A minibinder for a DinB-like domain-containing protein from Planctomycetota

The target is a DinB-like domain-containing protein from Planctomycetota; the sequence shown may be one domain of it.
Target sequence: MKRSEAFSIQEEADFLQALLQEIESVCQDFQQISQADPKISGWSVGQHCEHILKADRLNLRAIRVLLEGGGEPVQEEQAPHPILKVGVIPRGVAEAPRFVLPKGSPDQEQLGILVQRVLTDWNEIRNQVLQSGKAESGESRRGISHHELGLLDIVSWVRFARIHTEHHLIIIRAIRGTIA
Starting binder, a 66-residue minibinder: SLERLKRYVRSVLEALEDDVDDLIEYTTIVLEENPDSPEIKEVLKDFMRSHFEKTGINLFPYLNFN

Structure prediction before any mutation:
Amino acid sequence: MKRSEAFSIQEEADFLQALLQEIESVCQDFQQISQADPKISGWSVGQHCEHILKADRLNLRAIRVLLEGGGEPVQEEQAPHPILKVGVIPRGVAEAPRFVLPKGSPDQEQLGILVQRVLTDWNEIRNQVLQSGKAESGESRRGISHHELGLLDIVSWVRFARIHTEHHLIIIRAIRGTIA
Amino acid sequence: SLERLKRYVRSVLEALEDDVDDLIEYTTIVLEENPDSPEIKEVLKDFMRSHFEKTGINLFPYLNFN
Repeated sequence: MKRSEAFSIQEEADFLQALLQEIESVCQDFQQISQADPKISGWSVGQHCEHILKADRLNLRAIRVLLEGGGEPVQEEQAPHPILKVGVIPRGVAEAPRFVLPKGSPDQEQLGILVQRVLTDWNEIRNQVLQSGKAESGESRRGISHHELGLLDIVSWVRFARIHTEHHLIIIRAIRGTIA
Repeated sequence: SLERLKRYVRSVLEALEDDVDDLIEYTTIVLEENPDSPEIKEVLKDFMRSHFEKTGINLFPYLNFN
């Protein structure tokens, strides 16, 4: 049984870590988190940060459950969702679950706590994620179902977390550029 | 499937277990989205009993299982 070599877990993990560090920097600056541009997004920078961080907290939990041996067996011939294959989320295509929606005006103190929580969680599992991605023998992989993307293994969850985080950071960068 | 939803809900509850306000909010959303599912209600009730045993915090008064 062979695994497709579509992308590198090392590259995805490094990218995700860099994106999370960028969010940390944005959250430390009140002027940045208050910025909004309705021509670009109905959400402010701080609202995008809150959404990213809430979603990543749950994405990292799914990864941790898989590292602990949970989930279900992954079928070898399961085709990846188009988002995972292409590597981007189109604007306006997917709806976020209610729980991860931002709750109004940005609160810098709460964003600071949330970003540190997400970074701590990521740092706790990052090395195990990299080791799991390198174990590409014929052993069965396990997955956890994403409500939109179907059954995802560890590598796919990390790739999804990166794609989703990057999607919103691109919006954040656009909003910030209109202020400069 | 129902079994995948149950597993997802359990995973989110575990991720939120240190934040009572988030637990109440998420559980409220799950109940609103699954009003006729005794299986989902059982998952939520099982978590709340275990959480009460661990923490002493009773979440039942904040939620409507009817």
Every structure and every binding outcome described here is computed, and none has been checked by experiment.

The first variant makes two neighbouring changes in the binder's helix 1: Ala15 to Val and Leu16 to Ile. In the starting model, Ala15 hydrogen-bonds through its backbone to the target's Arg57 and rests on Arg61, while Leu16 sits against the target's Phe99. The variant ranks far higher in the prediction, and both changes carry forward into the current lead. Val15 now touches the target's Arg61, Ala62 and Ile144, and Ile16 reaches Arg61 as well as Phe99. The binder's Asp18 also gains a salt bridge with Arg61. The likely reason is that a larger nonpolar side chain at 15 fills space beside Ala62 and Ile144, though the two changes were not tested apart.

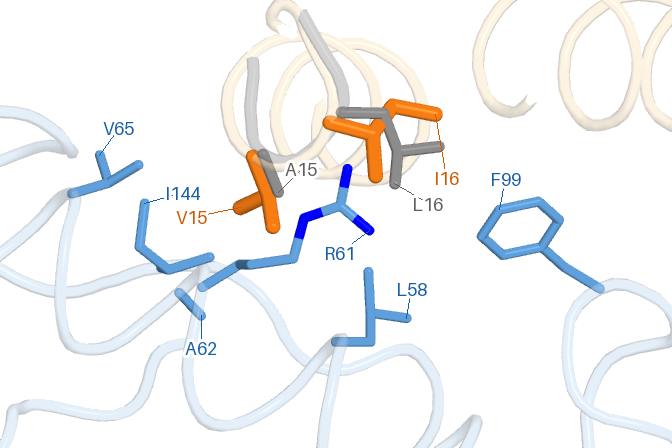
Close-up of Ala15 to Val and Leu16 to Ile, with the old side chains in gray, the new ones in orange and the target's Leu58, Arg61, Ala62, Val65, Phe99 and Ile144 in blue. Dashes in these pictures mark polar contacts in a single prediction; a bond that most other predictions lack is treated as absent in the text.

The next variant changes Tyr8 to Arg and Val15 to Tyr, both in helix 1. Tyr8 lies against the target's His146 and His147; Val15 holds the contacts just described. Predicted binding is far weaker, and the current lead stays. The model finds no reliable placement for this binder, so no new contacts can be read. Tyr is much bulkier than Val and may not fit at 15, but the change at 8 could share the blame.

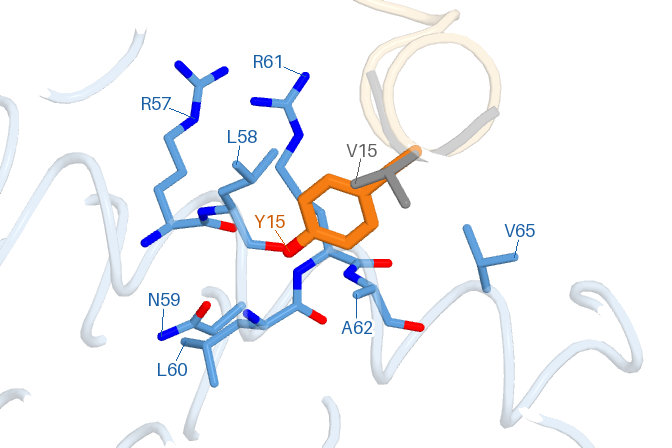
Close-up of Val15 to Tyr, the variant laid onto the earlier design's pose, with the target's Arg57, Leu58, Asn59, Leu60, Arg61, Ala62 and Val65.

Another variant pairs Arg7 to Lys in helix 1 with Glu32 to Ile in helix 2. Arg7 packs against the target's Glu72 and forms a salt bridge with it, and Glu32 forms one with the target's Arg98. Predicted affinity falls a long way, so neither change is kept. Lys7 keeps the salt bridge but loses the packing, while Ile32 only grazes Arg98. Giving up a negative charge opposite Arg98 is a plausible cause, since Ile cannot replace it.

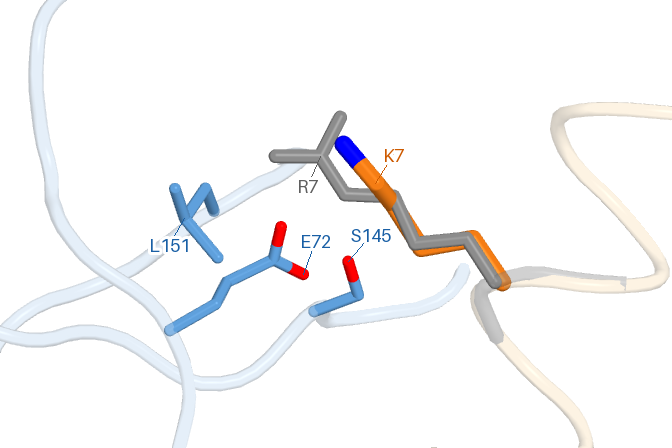
Close-up of Arg7 to Lys, with the target's Glu72, Ser145 and Leu151.

Tyr8 to Met comes together with Glu14 to Asp, again in helix 1. Tyr8 covers the target's two histidines, 146 and 147. In the current lead, Glu14 packs on the target's Val65, and its side chain hydrogen-bonds to the backbone of Gly71. This variant comes out far behind in the prediction and is dropped. Met8 touches only His147, and Asp14 has just a marginal contact with Val65. Asp is one carbon shorter than Glu, which may leave it unable to reach Gly71.

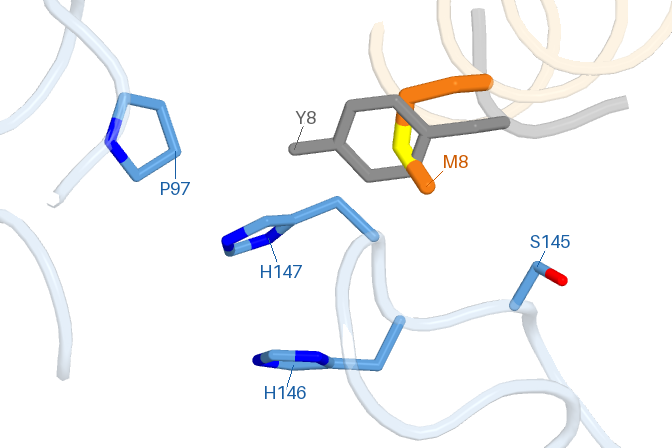
Close-up of Tyr8 to Met, with the target's Pro97, Ser145, His146 and His147.

Two acids then become their neutral counterparts: Asp19 to Gln, in the loop between the helices, and Glu25 to Gln, in helix 2. Asp19 forms a salt bridge with the target's Arg57; Glu25 packs on Phe99 and pairs with Lys103. Predicted binding is far weaker, and the lead is unchanged. Gln19 turns to Arg61 with a hydrogen bond and some packing, and Gln25 keeps only Phe99. The binder's Ile16 and Asp18 both lose their contacts with Arg61. Removing two negative charges from a basic patch probably costs attraction.

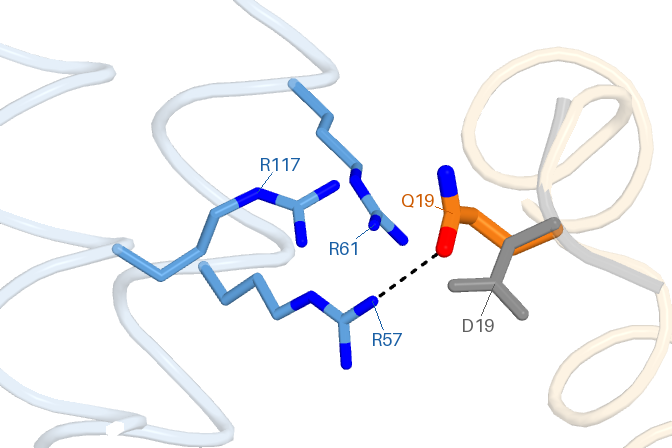
Close-up of Asp19 to Gln, with the target's Arg57, Arg61 and Arg117.

The following variant changes Tyr8 to Ala in helix 1 and Glu33 to Met in helix 2. Tyr8 packs on His146 and His147, whereas Glu33 is at this stage only at the edge of the target's Arg98. The variant ranks far lower in the prediction and is not adopted. Ala8 still meets His147, and Met33 actually packs on Arg98. Contact is lost at one site and gained at the other; replacing an acid near Arg98 with a neutral side chain may matter more than the added packing.

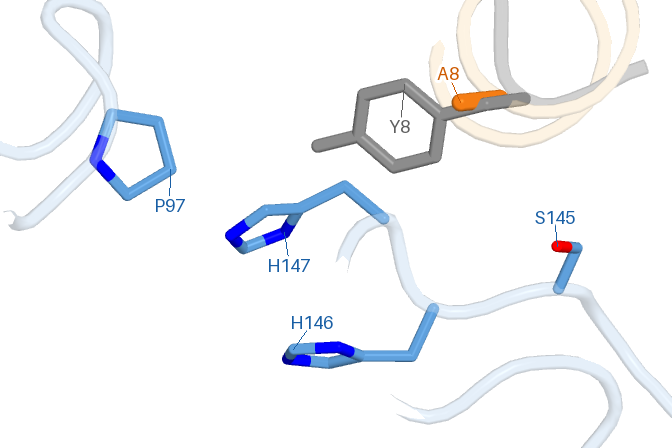
Close-up of Tyr8 to Ala, with the target's Pro97, Ser145, His146 and His147.

Next come Glu14 to His and Val15 to Gln, side by side in helix 1. Glu14 provides the Val65 packing and the hydrogen bond to Gly71's backbone, and Val15 touches Arg61, Ala62 and Ile144. The variant comes out behind in the prediction, and the lead holds. His14 keeps Val65 but not Gly71; Gln15 keeps Arg61 and Ala62 but not Ile144. Tyr8 also loses His146, although Asp19 gains a salt bridge with Arg61. A polar Gln is probably a poorer match than Val for the nonpolar surface here.

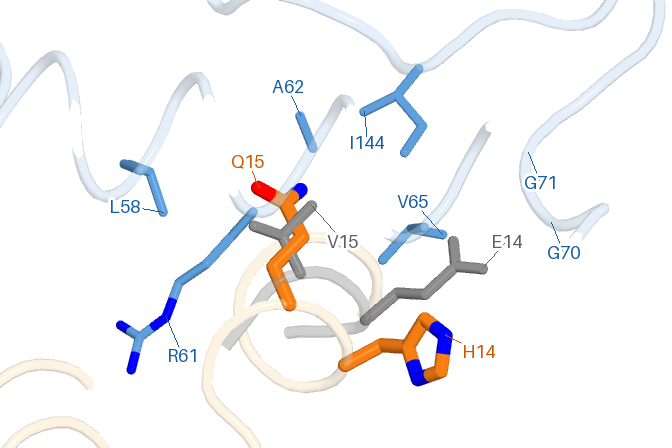
Close-up of Val15 to Gln and Glu14 to His, with the target's Leu58, Arg61, Ala62, Val65, Gly70, Gly71 and Ile144.

Ser11 to Ala, in helix 1, is tried with Leu63 to Phe, in the loop near the binder's end. Ser11 packs on the target's Ser145, and Leu63 has no steady contact with the target. Predicted affinity rises, and both changes join the current lead. Ala11 still packs on Ser145, and Phe63 remains free of steady contact. The listed contacts therefore do not explain the gain, nor do they show which change brought it.

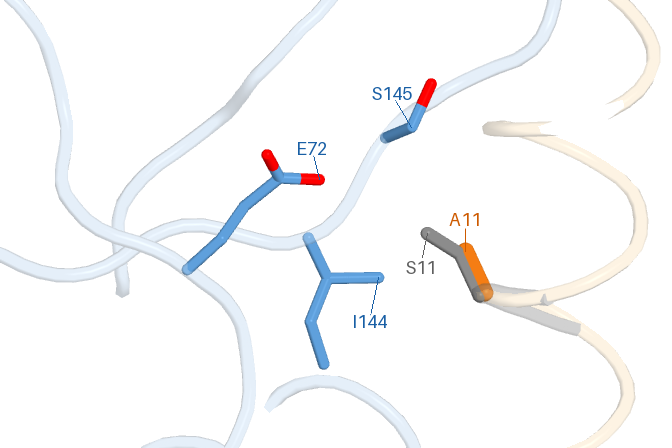
Close-up of Ser11 to Ala, with the target's Glu72, Ile144 and Ser145.

Two charged residues now become aromatic: Arg7 to Tyr in helix 1 and Glu25 to Phe in helix 2. Arg7 packs on and pairs with the target's Glu72, while Glu25 packs on Phe99 and pairs with Lys103. This one ranks far below the current lead in the prediction, and neither change is carried on. The binder has no dependable modelled position, so there are no contacts to compare. Both changes discard a charge that had an opposite partner, which is a reasonable suspicion for the loss.

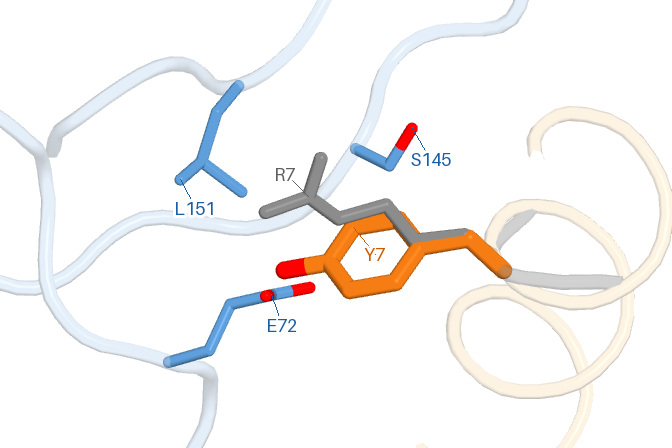
Close-up of Arg7 to Tyr, the variant laid onto the earlier design's pose, with the target's Glu72, Ser145 and Leu151.

Tyr8 to Thr, in helix 1, is paired with Asp21 to Glu, in helix 2. Tyr8 packs on His146 and His147; Asp21 makes no steady contact with the target. The prediction puts this variant level with the current lead, which is retained. Thr8 keeps only His147, and Glu21 still touches nothing steadily. Most of the Tyr ring's contact therefore appears dispensable, at least in this pairing.

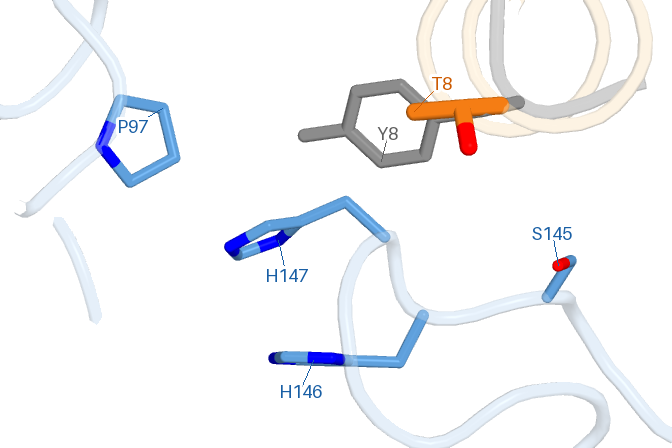
Close-up of Tyr8 to Thr, with the target's Pro97, Ser145, His146 and His147.

Arg7 to Asn is combined with Ile16 to Tyr, both in helix 1. Arg7 has its packing and salt bridge with the target's Glu72, and Ile16 packs on Arg61 and Phe99. Predicted binding is far weaker, and the lead does not move. Once more the model cannot place the binder with confidence. A bulky Tyr may be too large for the space Ile16 fills, but the lost charge at 7 is not ruled out.

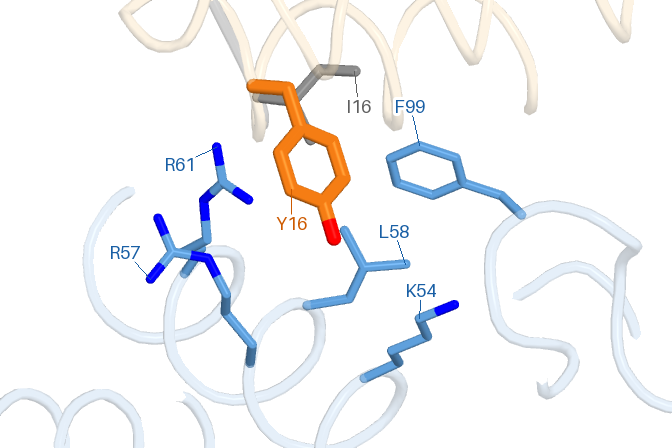
Close-up of Ile16 to Tyr, the variant laid onto the earlier design's pose, with the target's Lys54, Arg57, Leu58, Arg61 and Phe99.

Both neighbours at the start of helix 1 then shrink: Arg7 to Thr and Tyr8 to Ser. Arg7 answers the target's Glu72, and Tyr8 covers His146 and His147. Predicted affinity is about the same, so the current lead stays in place. Thr7 merely brushes Ser145, Ser8 keeps His147, and the binder's Glu33 loses its salt bridge with Arg98. Contacts disappear without a predicted penalty, and the model does not show what makes up for them.

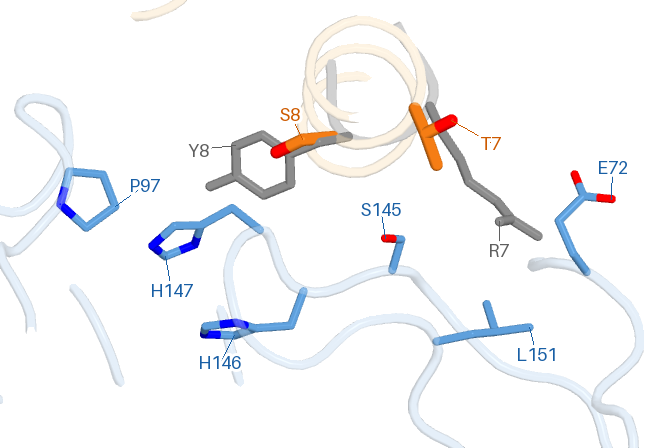
Close-up of Tyr8 to Ser and Arg7 to Thr, with the target's Glu72, Pro97, Ser145, His146, His147 and Leu151.

In helix 2, Glu25 to Ala goes with Glu33 to Met. Glu25 packs on Phe99 and pairs with Lys103; Glu33, in the current lead, forms a salt bridge with Arg98. The variant falls far behind in the prediction and is set aside. Ala25 has only a slight contact with Phe99, and Met33 packs on Arg98 without a charge to offer it. Losing two salt bridges to basic residues is the likeliest explanation.

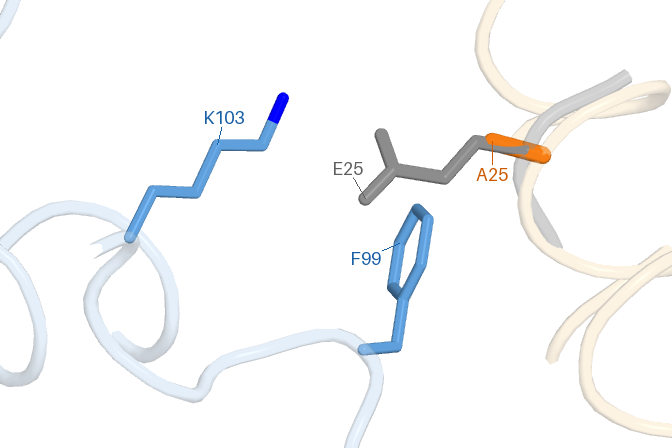
Close-up of Glu25 to Ala, with the target's Phe99 and Lys103.

Helix 1 is changed again with Tyr8 to Arg and Glu14 to Leu. Tyr8 packs on the two histidines, and Glu14 joins Val65 packing to its hydrogen bond with Gly71's backbone. Predicted binding is weaker, and the lead is kept. Arg8 packs on His147 and hydrogen-bonds to its backbone, while Leu14 holds on to Val65 alone. The binder's Arg7 also stops packing on Glu72. Leu has no polar group with which to replace the Gly71 bond, which may contribute.

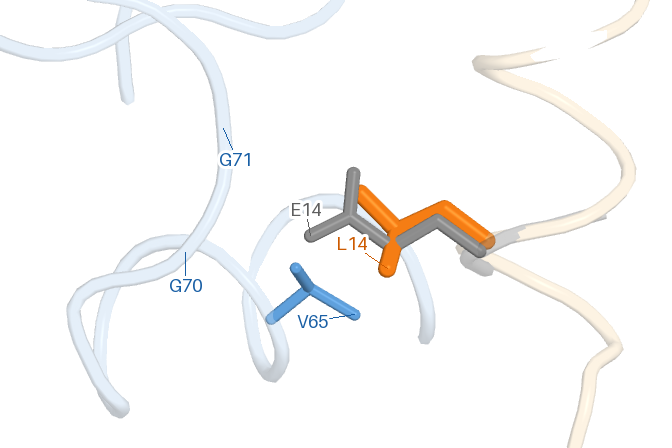
Close-up of Glu14 to Leu, with the target's Val65, Gly70 and Gly71.

Arg7 to Val in helix 1 is joined by Glu33 to Gly in helix 2. Each old residue has a salt bridge, Arg7 with the target's Glu72 and Glu33 with Arg98. The variant ranks far lower in the prediction, and neither change survives. Its modelled position is too uncertain to yield contacts. Two charge pairs are given up at once, and Gly may also loosen the helix, so the causes cannot be separated.

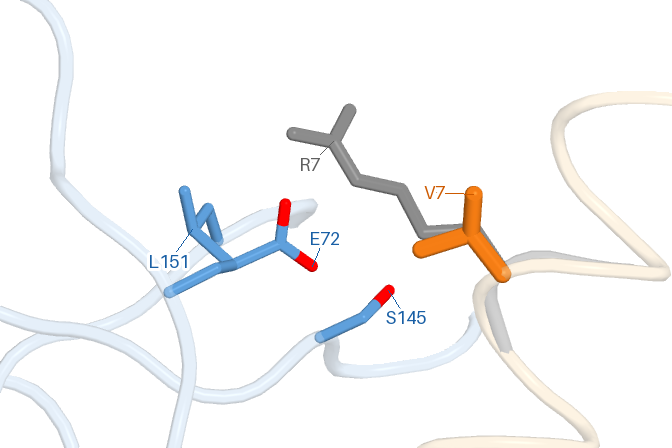
Close-up of Arg7 to Val, the variant laid onto the earlier design's pose, with the target's Glu72, Ser145 and Leu151.

A further helix 2 variant has Asp22 to Gln and Glu25 to Asp. Asp22 forms a salt bridge with the target's Arg61 and packs on Phe99; Glu25 packs on Phe99 and pairs with Lys103. Predicted affinity drops sharply, leaving the lead as it was. The binder settles in a different pose, where Gln22 scarcely meets Lys103 and Asp25 pairs with Arg57 and Arg117. Asp25 keeps its charge, so charge alone does not secure the original arrangement; its shorter side chain may be part of the problem.

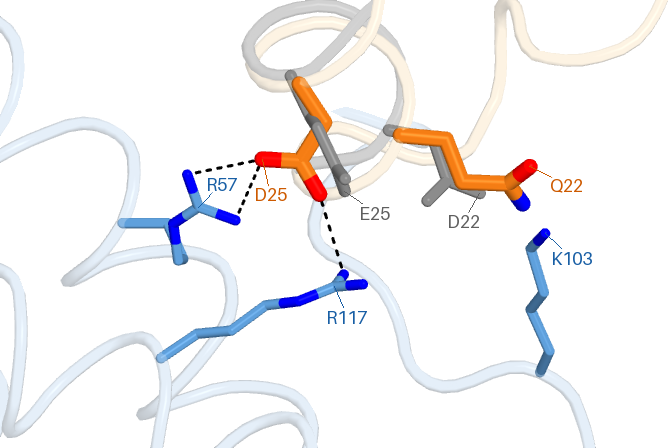
Close-up of Glu25 to Asp and Asp22 to Gln, the old binder laid onto the new pose, with the target's Arg57, Lys103 and Arg117.

Glu25 to Tyr is tested with Glu32 to Gln, both in helix 2. Glu25 has its Phe99 packing and Lys103 salt bridge, and Glu32 has a salt bridge with Arg98. The variant comes out behind in the prediction, and the current lead remains. Tyr25 packs on both Phe99 and Lys103, and Gln32 hydrogen-bonds to Arg98, but Glu33 loses its own salt bridge there. Good packing and a neutral hydrogen bond seem not to make up for the missing negative charges.

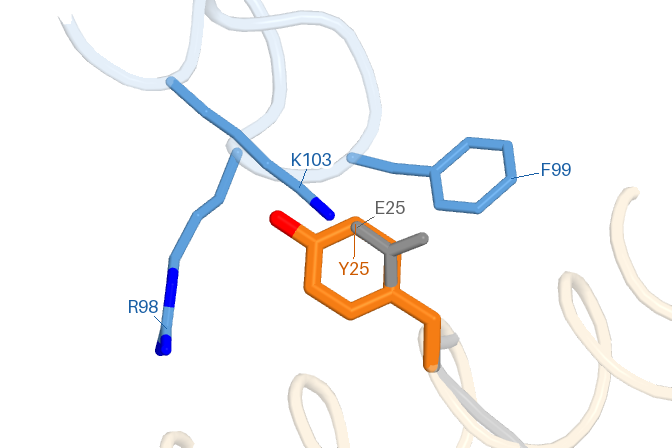
Close-up of Glu25 to Tyr, with the target's Arg98, Phe99 and Lys103.

The best design overall is the current lead, carrying Ser11 to Ala, Ala15 to Val, Leu16 to Ile and Leu63 to Phe. It ranks far above the starting binder in the prediction, with a confidently modelled interface.
Final binder: SLERLKRYVRAVLEVIEDDVDDLIEYTTIVLEENPDSPEIKEVLKDFMRSHFEKTGINLFPYFNFN

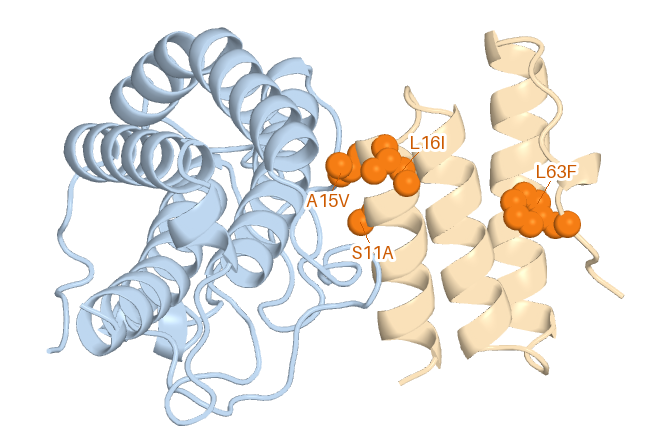
The whole final complex, target pale blue and binder pale orange, with the side chains that differ from the start as orange spheres.

What the predictions favor against this target is a nonpolar core on helix 1 flanked by acids that face a basic surface. At 15 and 16, they favor compact, branched nonpolar side chains: Val15 against Leu58, Arg61, Ala62 and Ile144, and Ile16 against Arg61 and Phe99. Tyr at either position, or Gln at 15, appears in variants that rank lower. A small Ala at 11 sits well beside Ser145, although its share of the gain is unknown.

The target's Arg57, Arg61, Arg98 and Lys103 call for negative charge, supplied by Asp18, Asp19, Asp22, Glu25, Glu32 and Glu33. Glu25 is the most thoroughly tested of these: Gln, Phe, Ala, Asp and Tyr all occur in weaker predicted binders, always beside a second change. It is safest to keep both its charge and its length. Tyr26 and Ile29 add packing on Phe99 but were never varied. Glu14 suits Val65 and the backbone of Gly71, and Asp, His and Leu there all accompany losses.

The start of helix 1 is less clear. Arg7 matches Glu72, and most replacements coincide with large losses, yet Thr7 with Ser8 holds level. Tyr8 can apparently become Thr or Ser without a predicted cost, while Met, Ala and Arg appear only in losing pairs. The main things to avoid are bulky rings at 15 and 16 and the loss of acids facing the basic patch. Since nearly every variant combines two changes, testing them singly would show which of these lessons stand alone.